A phenylalanine on a helix, with an arginine and an isoleucine one turn along, marks this site on large ribosomal subunit protein uL29 from a Candidatus Aminicenantes bacterium. The binder is an antibody Fv. All structures are computed, and each outcome is a prediction drawn from a modelled interface, not a measurement.

Target: MKAKEIRAMPQSEIESKISEFQDKLFKQRIQKSLGQTENPYKIKQTKKDIARLLTILAEKRSENGESEPNTKNTPTGKEK

Starting design: VH: DVQLQESGPSLVKPSQTLSLTCSVTGDSITSGYWSWIRKFPGNRLEYMGYVHGDGSTYYNPSLKSRISITRDTSKNQYYLDLNSVTTEDTATYYCANTVRGYWGQGTLVTVSA VL: DIVLTQSPATLSVTPGNSVSLSCRASQSVSNLLHWYQQKSHESPRLLIKAATTLESGIPSRFSGSGSGTDFTLSINSVETEDFGMYFCQQLSSYHETFGGGTKLEIK

Here is the predicted structure of the unmutated complex.
């Protein structure tokens, strides 16, 4: 998935997609362990998609002031 | 020959943290899915979660934020922490690699005042 | 959650006869289903992996069939050592689930 597409999604949809792709990754790894797939590129691509989704989710949460400690002073969104 | 063995207390008081260790021999925990599963009185099995060899984790939503599964690759061990236990957490706890079908012996943990 | 429903709950059989145990999934799990035997005070023993593949060291009287939502464990000519609990496990999702089990007992 492209980052632009993910940024257009609401936070709840991003969270749902992460769960979907974690399930996909699990299935791909299980199938590989059982000798049922020979395409390791699919696992790598799914991992990349999950990482991208997580990164953008963290960005959206930070913009909303959720969960992450902020080491910057909050005094001013007013920079000239 | 792969062996998994649970260790930890057999009795825990309500509101305390249940902590178990799984020692793995014959295989490295740096790959694969390493899980905790519990069997309640009445023989119902519940999948609690895993830590993967890449460090990623999954936790059963029914355990909410009470569960943590961690590992120490230098000791080839992984761990269960279950916070704020109640008598409903009394069960036999297994460590397992369910993909490969490897299970520990199981350890009965009783939660009692 | 993917619900696995095993039937019957208890199966009584005379040694030498053959039996079939059922596991039904609430949604497709493709072939990502394992079968286990568990005797009293023992850890689960993997019998069949991926619905149909006999695990190394398991007697050939055990076999698995099915895919999708309907799975069967068959035991040809049951021996006295086969009595105990049998359960299925799905691995198509990282939220793995287990069947309620079938108790195989002597008739």

H: and L: mark the binder's heavy and light chains, numbered sequentially rather than by an antibody scheme; unprefixed residues are the target's. Each design is made from and compared with the template, the best design so far.

Problem: H:Y33 lies against F26, R29 and I30 and hydrogen-bonds to R29, H:V99 touches I30, and L:S93 hydrogen-bonds to D23. What does H:Y33M + H:V99M + L:S93I do?

Solution: The design ranks worse and has no reliable pose. Losing two hydrogen-bonding hydroxyls may contribute, but the swaps cannot be separated.

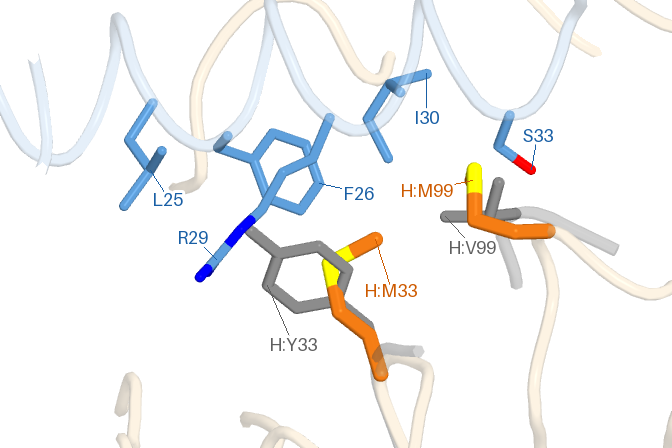
H:Y33M + H:V99M overlaid near F26, R29 and I30, with old side chains gray, new ones orange and target residues blue. Each close-up shows one of several predicted models, with close polar atoms joined by dashes; the description keeps to bonds found in a majority of the models.

Problem: L:L91 grazes F26 and I30. How does H:Y33P + L:L91N + L:S93N fare, which also replaces those same partners of R29 and D23?

Solution: It ranks worse, with no trustworthy placement. Proline and asparagine may cover the hydrophobic patch less well than tyrosine and leucine.

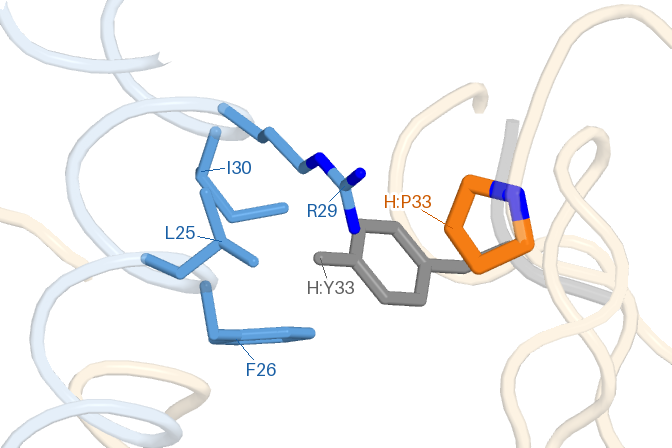
H:Y33P overlaid near F26, R29 and I30.

Problem: H:V99, in CDR-H3, rests on I30. What about H:V99Y alone?

Solution: This single swap ranks worse and leaves the pose uncertain. The space beside I30 is probably too tight for a large ring.

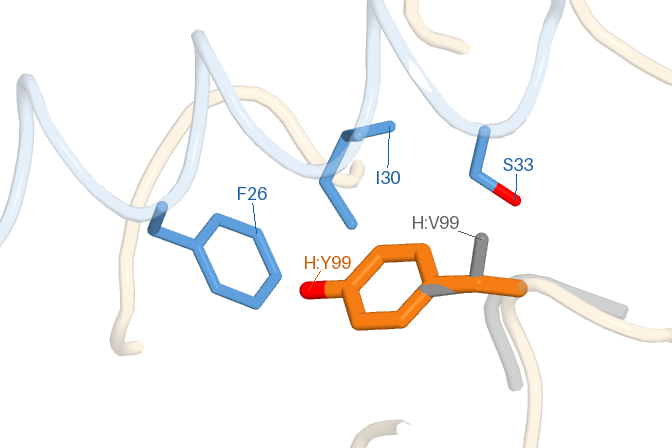
H:V99Y overlaid near F26, I30 and S33.

Problem: L:A50 brushes L34 and Q36, L:L91 brushes F26 and I30, and L:S93 bonds to D23. Where does L:A50N + L:L91I + L:S93R rank?

Solution: Worse than the template. Arginine could in principle pair with D23, but no dependable pose emerges to explain the result.

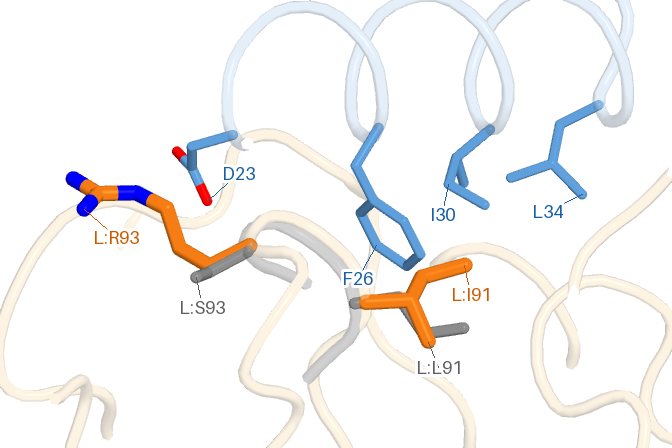
L:S93R + L:L91I overlaid near D23, F26 and I30.

Problem: L:Y94, in CDR-L3, hydrogen-bonds to S19, contacts Q22, D23 and F26, and bonds to D23 through its backbone. What follows from L:Y94N?

Solution: The design ranks better and becomes the template. Asparagine keeps the backbone bond and the contacts with D23 and F26, but gives up S19 and Q22. Lost contacts do not explain a gain; perhaps a smaller side chain lets the loop settle more easily.

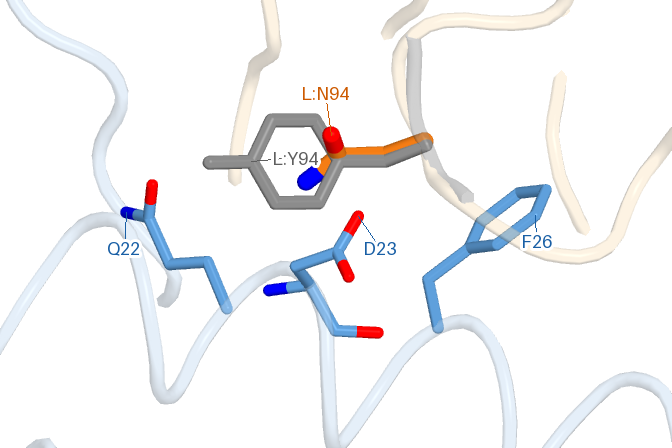
L:Y94N beside Q22, D23 and F26.

Problem: H:Y33 and H:H52 both touch and hydrogen-bond to R29, while H:S56 has no lasting contact. What happens with H:Y33V + H:H52E + H:S56T?

Solution: It ranks far worse and cannot be placed reliably. Glutamate offers R29 an opposite charge, but that may not replace two rings that can lie against an arginine.

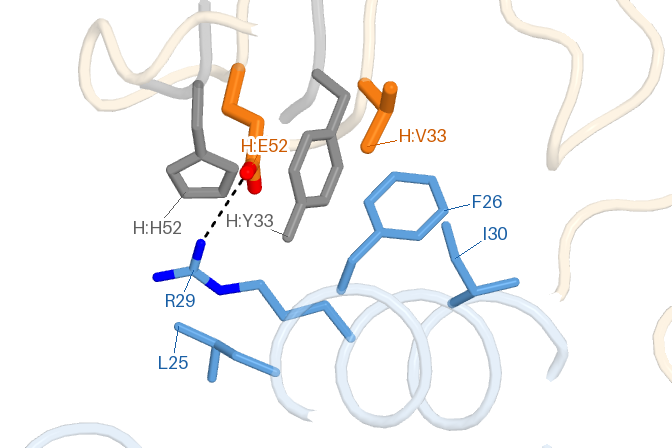
H:Y33V + H:H52E beside F26, R29 and I30.

Problem: H:H52 holds R29, L:S93 now only skims D23 and F26, and L:N94 contacts both. How does H:H52A + L:S93A + L:N94F compare?

Solution: The result ranks far worse. L:F94 reaches Q22, D23, F26 and P75, but the binder shifts, H:A52 loses touch with the target, and H:Y33 loses its bond to R29. A loosened hold on that arginine is a plausible cause.

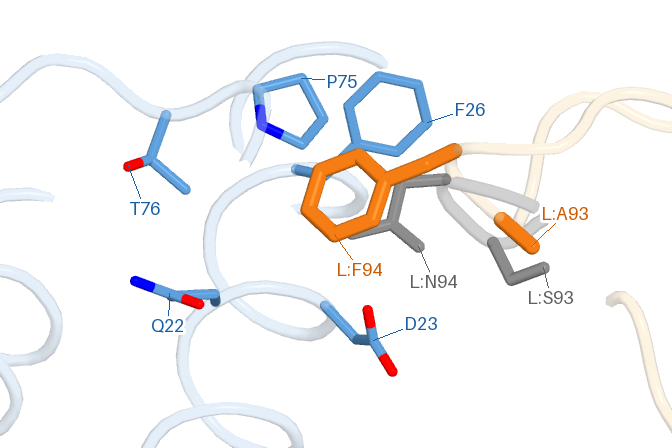
L:N94F + L:S93A beside Q22, D23, F26 and P75.

Problem: H:Y59 has no stable partner, H:V99 touches I30, and L:S92 grazes D23 and K27. What comes of H:Y59H + H:V99D + L:S92N?

Solution: This ranks better, and all three swaps enter the template. H:H59 hydrogen-bonds with K72 and N73 in a target loop, H:D99 keeps I30 and bonds to S33, and L:N92 bonds to K27. Each compact polar side chain finds a partner, so the gain may be shared.

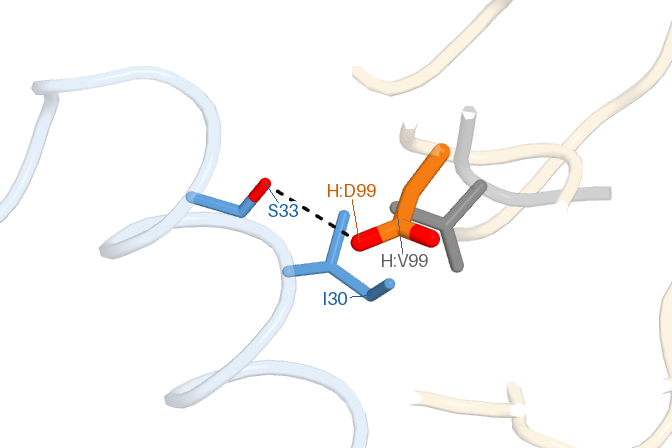
H:V99D beside I30 and S33.

Problem: H:Y33, in CDR-H1, covers F26 and R29 and hydrogen-bonds to the latter. What does H:Y33K do alone?

Solution: The design ranks far worse, without a credible pose. Lysine removes the ring and brings positive charge near R29, and either could be responsible.

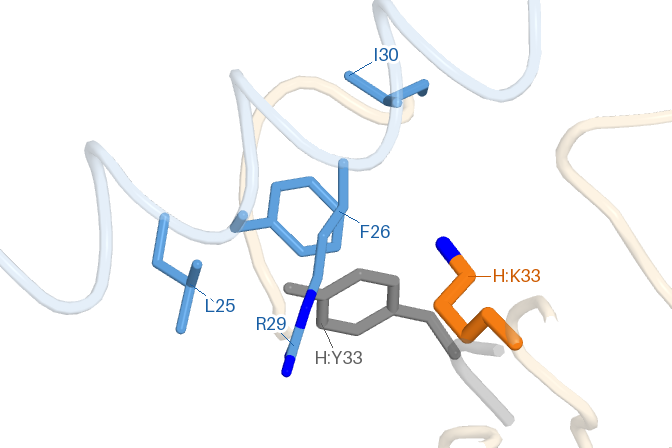
H:Y33K beside F26, R29 and I30.

Problem: H:D99 touches I30 and bonds to S33, L:S30 skims K27, and L:N92 bonds to K27. How does H:D99L + L:S30T + L:N92G fare?

Solution: Far worse is how it ranks. H:L99 meets I30, S33 and L34, but L:G92 hardly reaches K27, the pose moves, and L:L32 leaves K27 and Q31. Extra hydrophobic contact apparently fails to repay two lost hydrogen bonds.

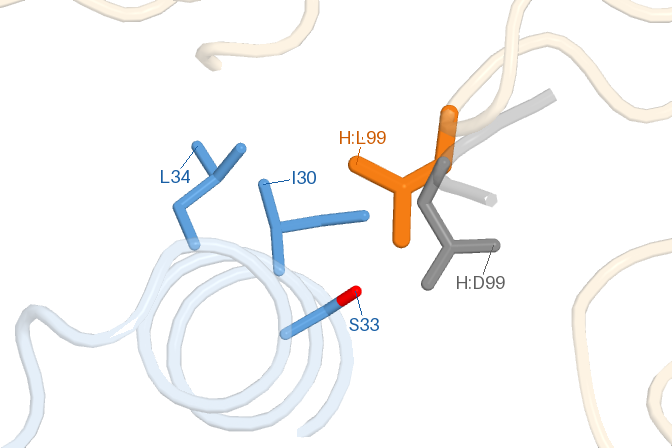
H:D99L beside I30, S33 and L34.

Problem: H:H52 engages R29, H:D99 engages I30 and S33, and L:E96 lies against F26. What about H:H52D + H:D99W + L:E96W?

Solution: It ranks far worse, and its placement is unresolved. Two tryptophans may crowd the helix, echoing the tyrosine tried at H:99.

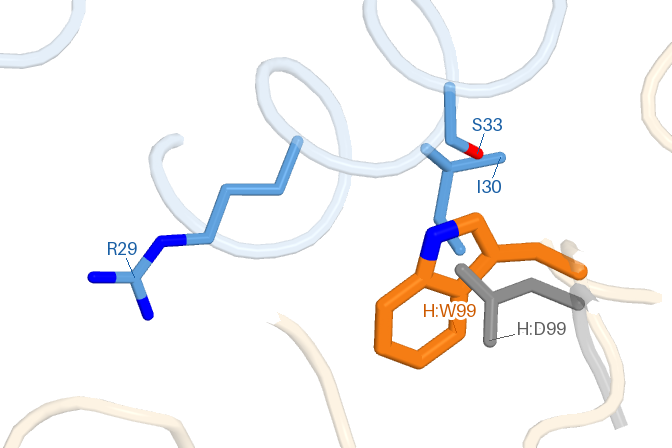
H:D99W beside R29, I30 and S33.

Problem: H:G55 brushes T74 and E79, L:L32 contacts K27 and Q31, and L:L91 contacts I30. Where does H:G55S + L:L32F + L:L91M land?

Solution: This design ranks far worse, with no firm pose. The leucines may fit the helix better than their replacements, though losing glycine's flexibility could also matter.

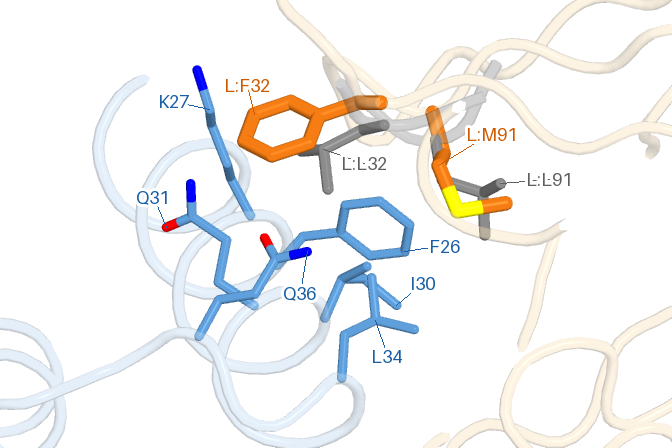
L:L32F + L:L91M overlaid near K27, I30 and Q31.

Problem: L:N94 contacts D23 and F26, L:H95 has no regular partner, and L:E96 touches F26. What is the effect of L:N94L + L:H95P + L:E96S?

Solution: The design ranks better and is the new template. L:L94 lies against Q22 and F26 and keeps the backbone bond to D23; L:P95 and L:S96 make no lasting contact. H:Y50, H:T57 and H:Y58 gain contacts with Q22, while the bonds from H:Y33 to R29 and H:D99 to S33 disappear. A reshaped CDR-L3 may let both chains close around Q22.

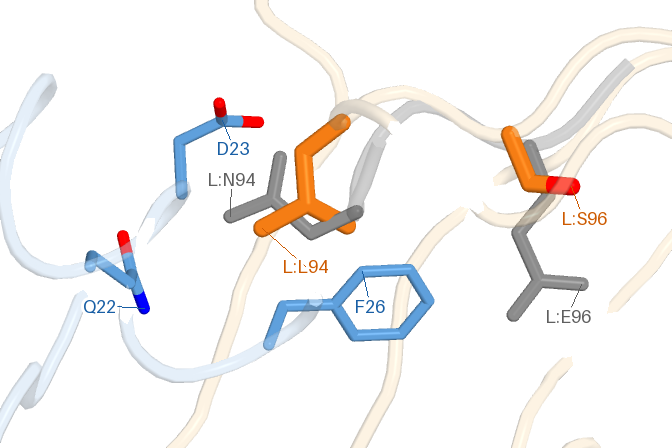
L:N94L + L:E96S beside Q22, D23 and F26.

Problem: H:Y33 spans F26, R29 and I30, L:L32 meets K27 and Q31, and L:L94 meets Q22, D23 and F26. How does H:Y33V + L:L32Y + L:L94R compare?

Solution: It ranks far worse. L:R94 forms a salt bridge with D23 and L:Y32 trades K27 for I30, but H:V33 merely grazes R29, and three heavy-chain contacts with Q22 vanish. Those losses probably outweigh the charge pair.

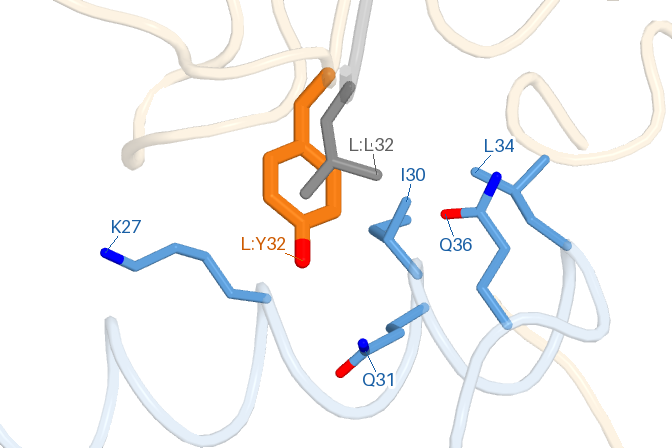
L:L32Y beside K27, I30 and Q31.

Problem: H:H59 hydrogen-bonds with K72 and N73, H:D99 touches S33, and L:P95 has no steady partner. What does H:H59Y + H:D99P + L:P95L bring?

Solution: A design that ranks far worse. H:Y59 still touches K72 but keeps only its backbone bond to N73, H:P99 meets I30, and L:L95 finds no partner. H:Y50 and H:T57 lose bonds to Q22, so the polar network around CDR-H2 seems to fray.

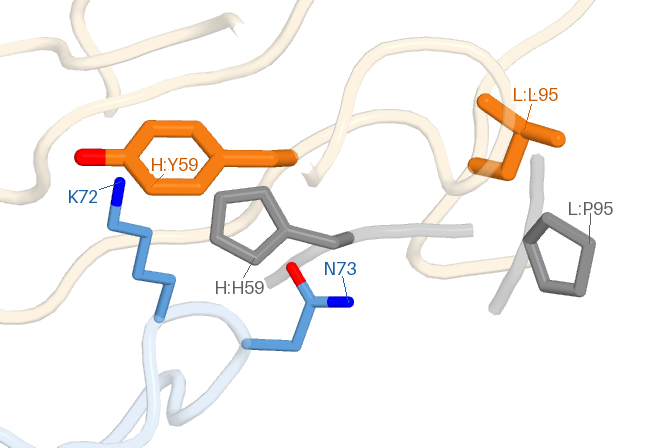
H:H59Y + L:P95L, with K72 and N73.

Problem: H:Y33 covers F26, R29 and I30, H:H59 bonds with K72 and N73, and L:N92 bonds to K27. What follows from H:Y33D + H:H59F + L:N92D?

Solution: The design ranks worse. H:D33 and L:D92 form salt bridges with R29 and K27, but H:F59 only brushes N70 and N73, and bonds to Q22 are lost. Exposed charge pairs may be worth less than the ring contacts and hydrogen bonds given up.

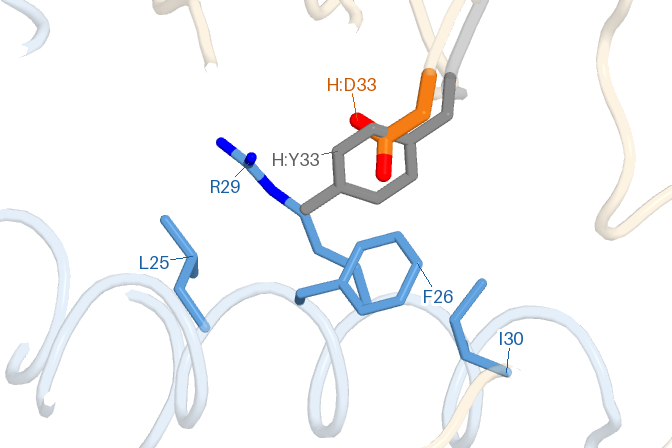
H:Y33D beside F26, R29 and I30.

Problem: In CDR-H2, H:G55 skims T74 and G77, H:S56 touches P75 and T76, and H:Y58 touches Q22. How does H:G55Y + H:S56W + H:Y58L fare?

Solution: It ranks far worse. H:Y55 bonds to T76 through its backbone, H:W56 spreads from L25 and R29 to K47 and P75, and H:L58 moves to N73. Yet H:Y50 and H:T57 lose bonds to Q22, and H:T57 one to T74, suggesting that the added bulk displaces better-fitting contacts.

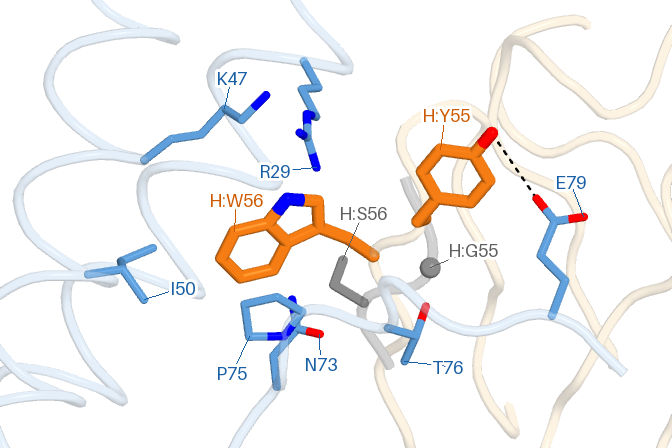
H:S56W + H:G55Y beside R29, K47, P75 and T76.

The best design carries H:Y59H + H:V99D + L:S92N + L:Y94L + L:H95P + L:E96S. It ranks far better than the start, and its predicted interface is confident.

Final design: VH: DVQLQESGPSLVKPSQTLSLTCSVTGDSITSGYWSWIRKFPGNRLEYMGYVHGDGSTYHNPSLKSRISITRDTSKNQYYLDLNSVTTEDTATYYCANTDRGYWGQGTLVTVSA VL: DIVLTQSPATLSVTPGNSVSLSCRASQSVSNLLHWYQQKSHESPRLLIKAATTLESGIPSRFSGSGSGTDFTLSINSVETEDFGMYFCQQLNSLPSTFGGGTKLEIK

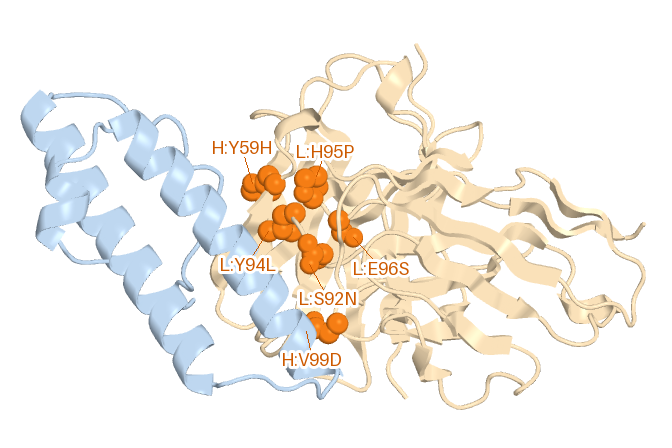
The final complex, with the target pale blue, the binder pale orange and side chains that differ from the start as orange spheres.

The predictions favor a tyrosine at H:33 across F26, R29 and I30, with H:H52 and H:D54 alongside R29. They favor leucines at L:32, L:91 and L:94 along the helix, and compact polar residues at its edges: L:N92 for K27 and H:D99 near S33. They also favor H:Y50, H:T57 and H:Y58 around Q22, with H:T57 and H:H59 hydrogen-bonding to the loop from K72 to T74. Most of these preferences come from combined swaps, so individual credit is uncertain.

They disfavor lysine at H:33 and tyrosine at H:99, each tested alone, and more tentatively large rings at H:55 and H:56. New salt bridges or broader contact do not raise predicted binding in designs that give up the hold on F26, R29 or Q22.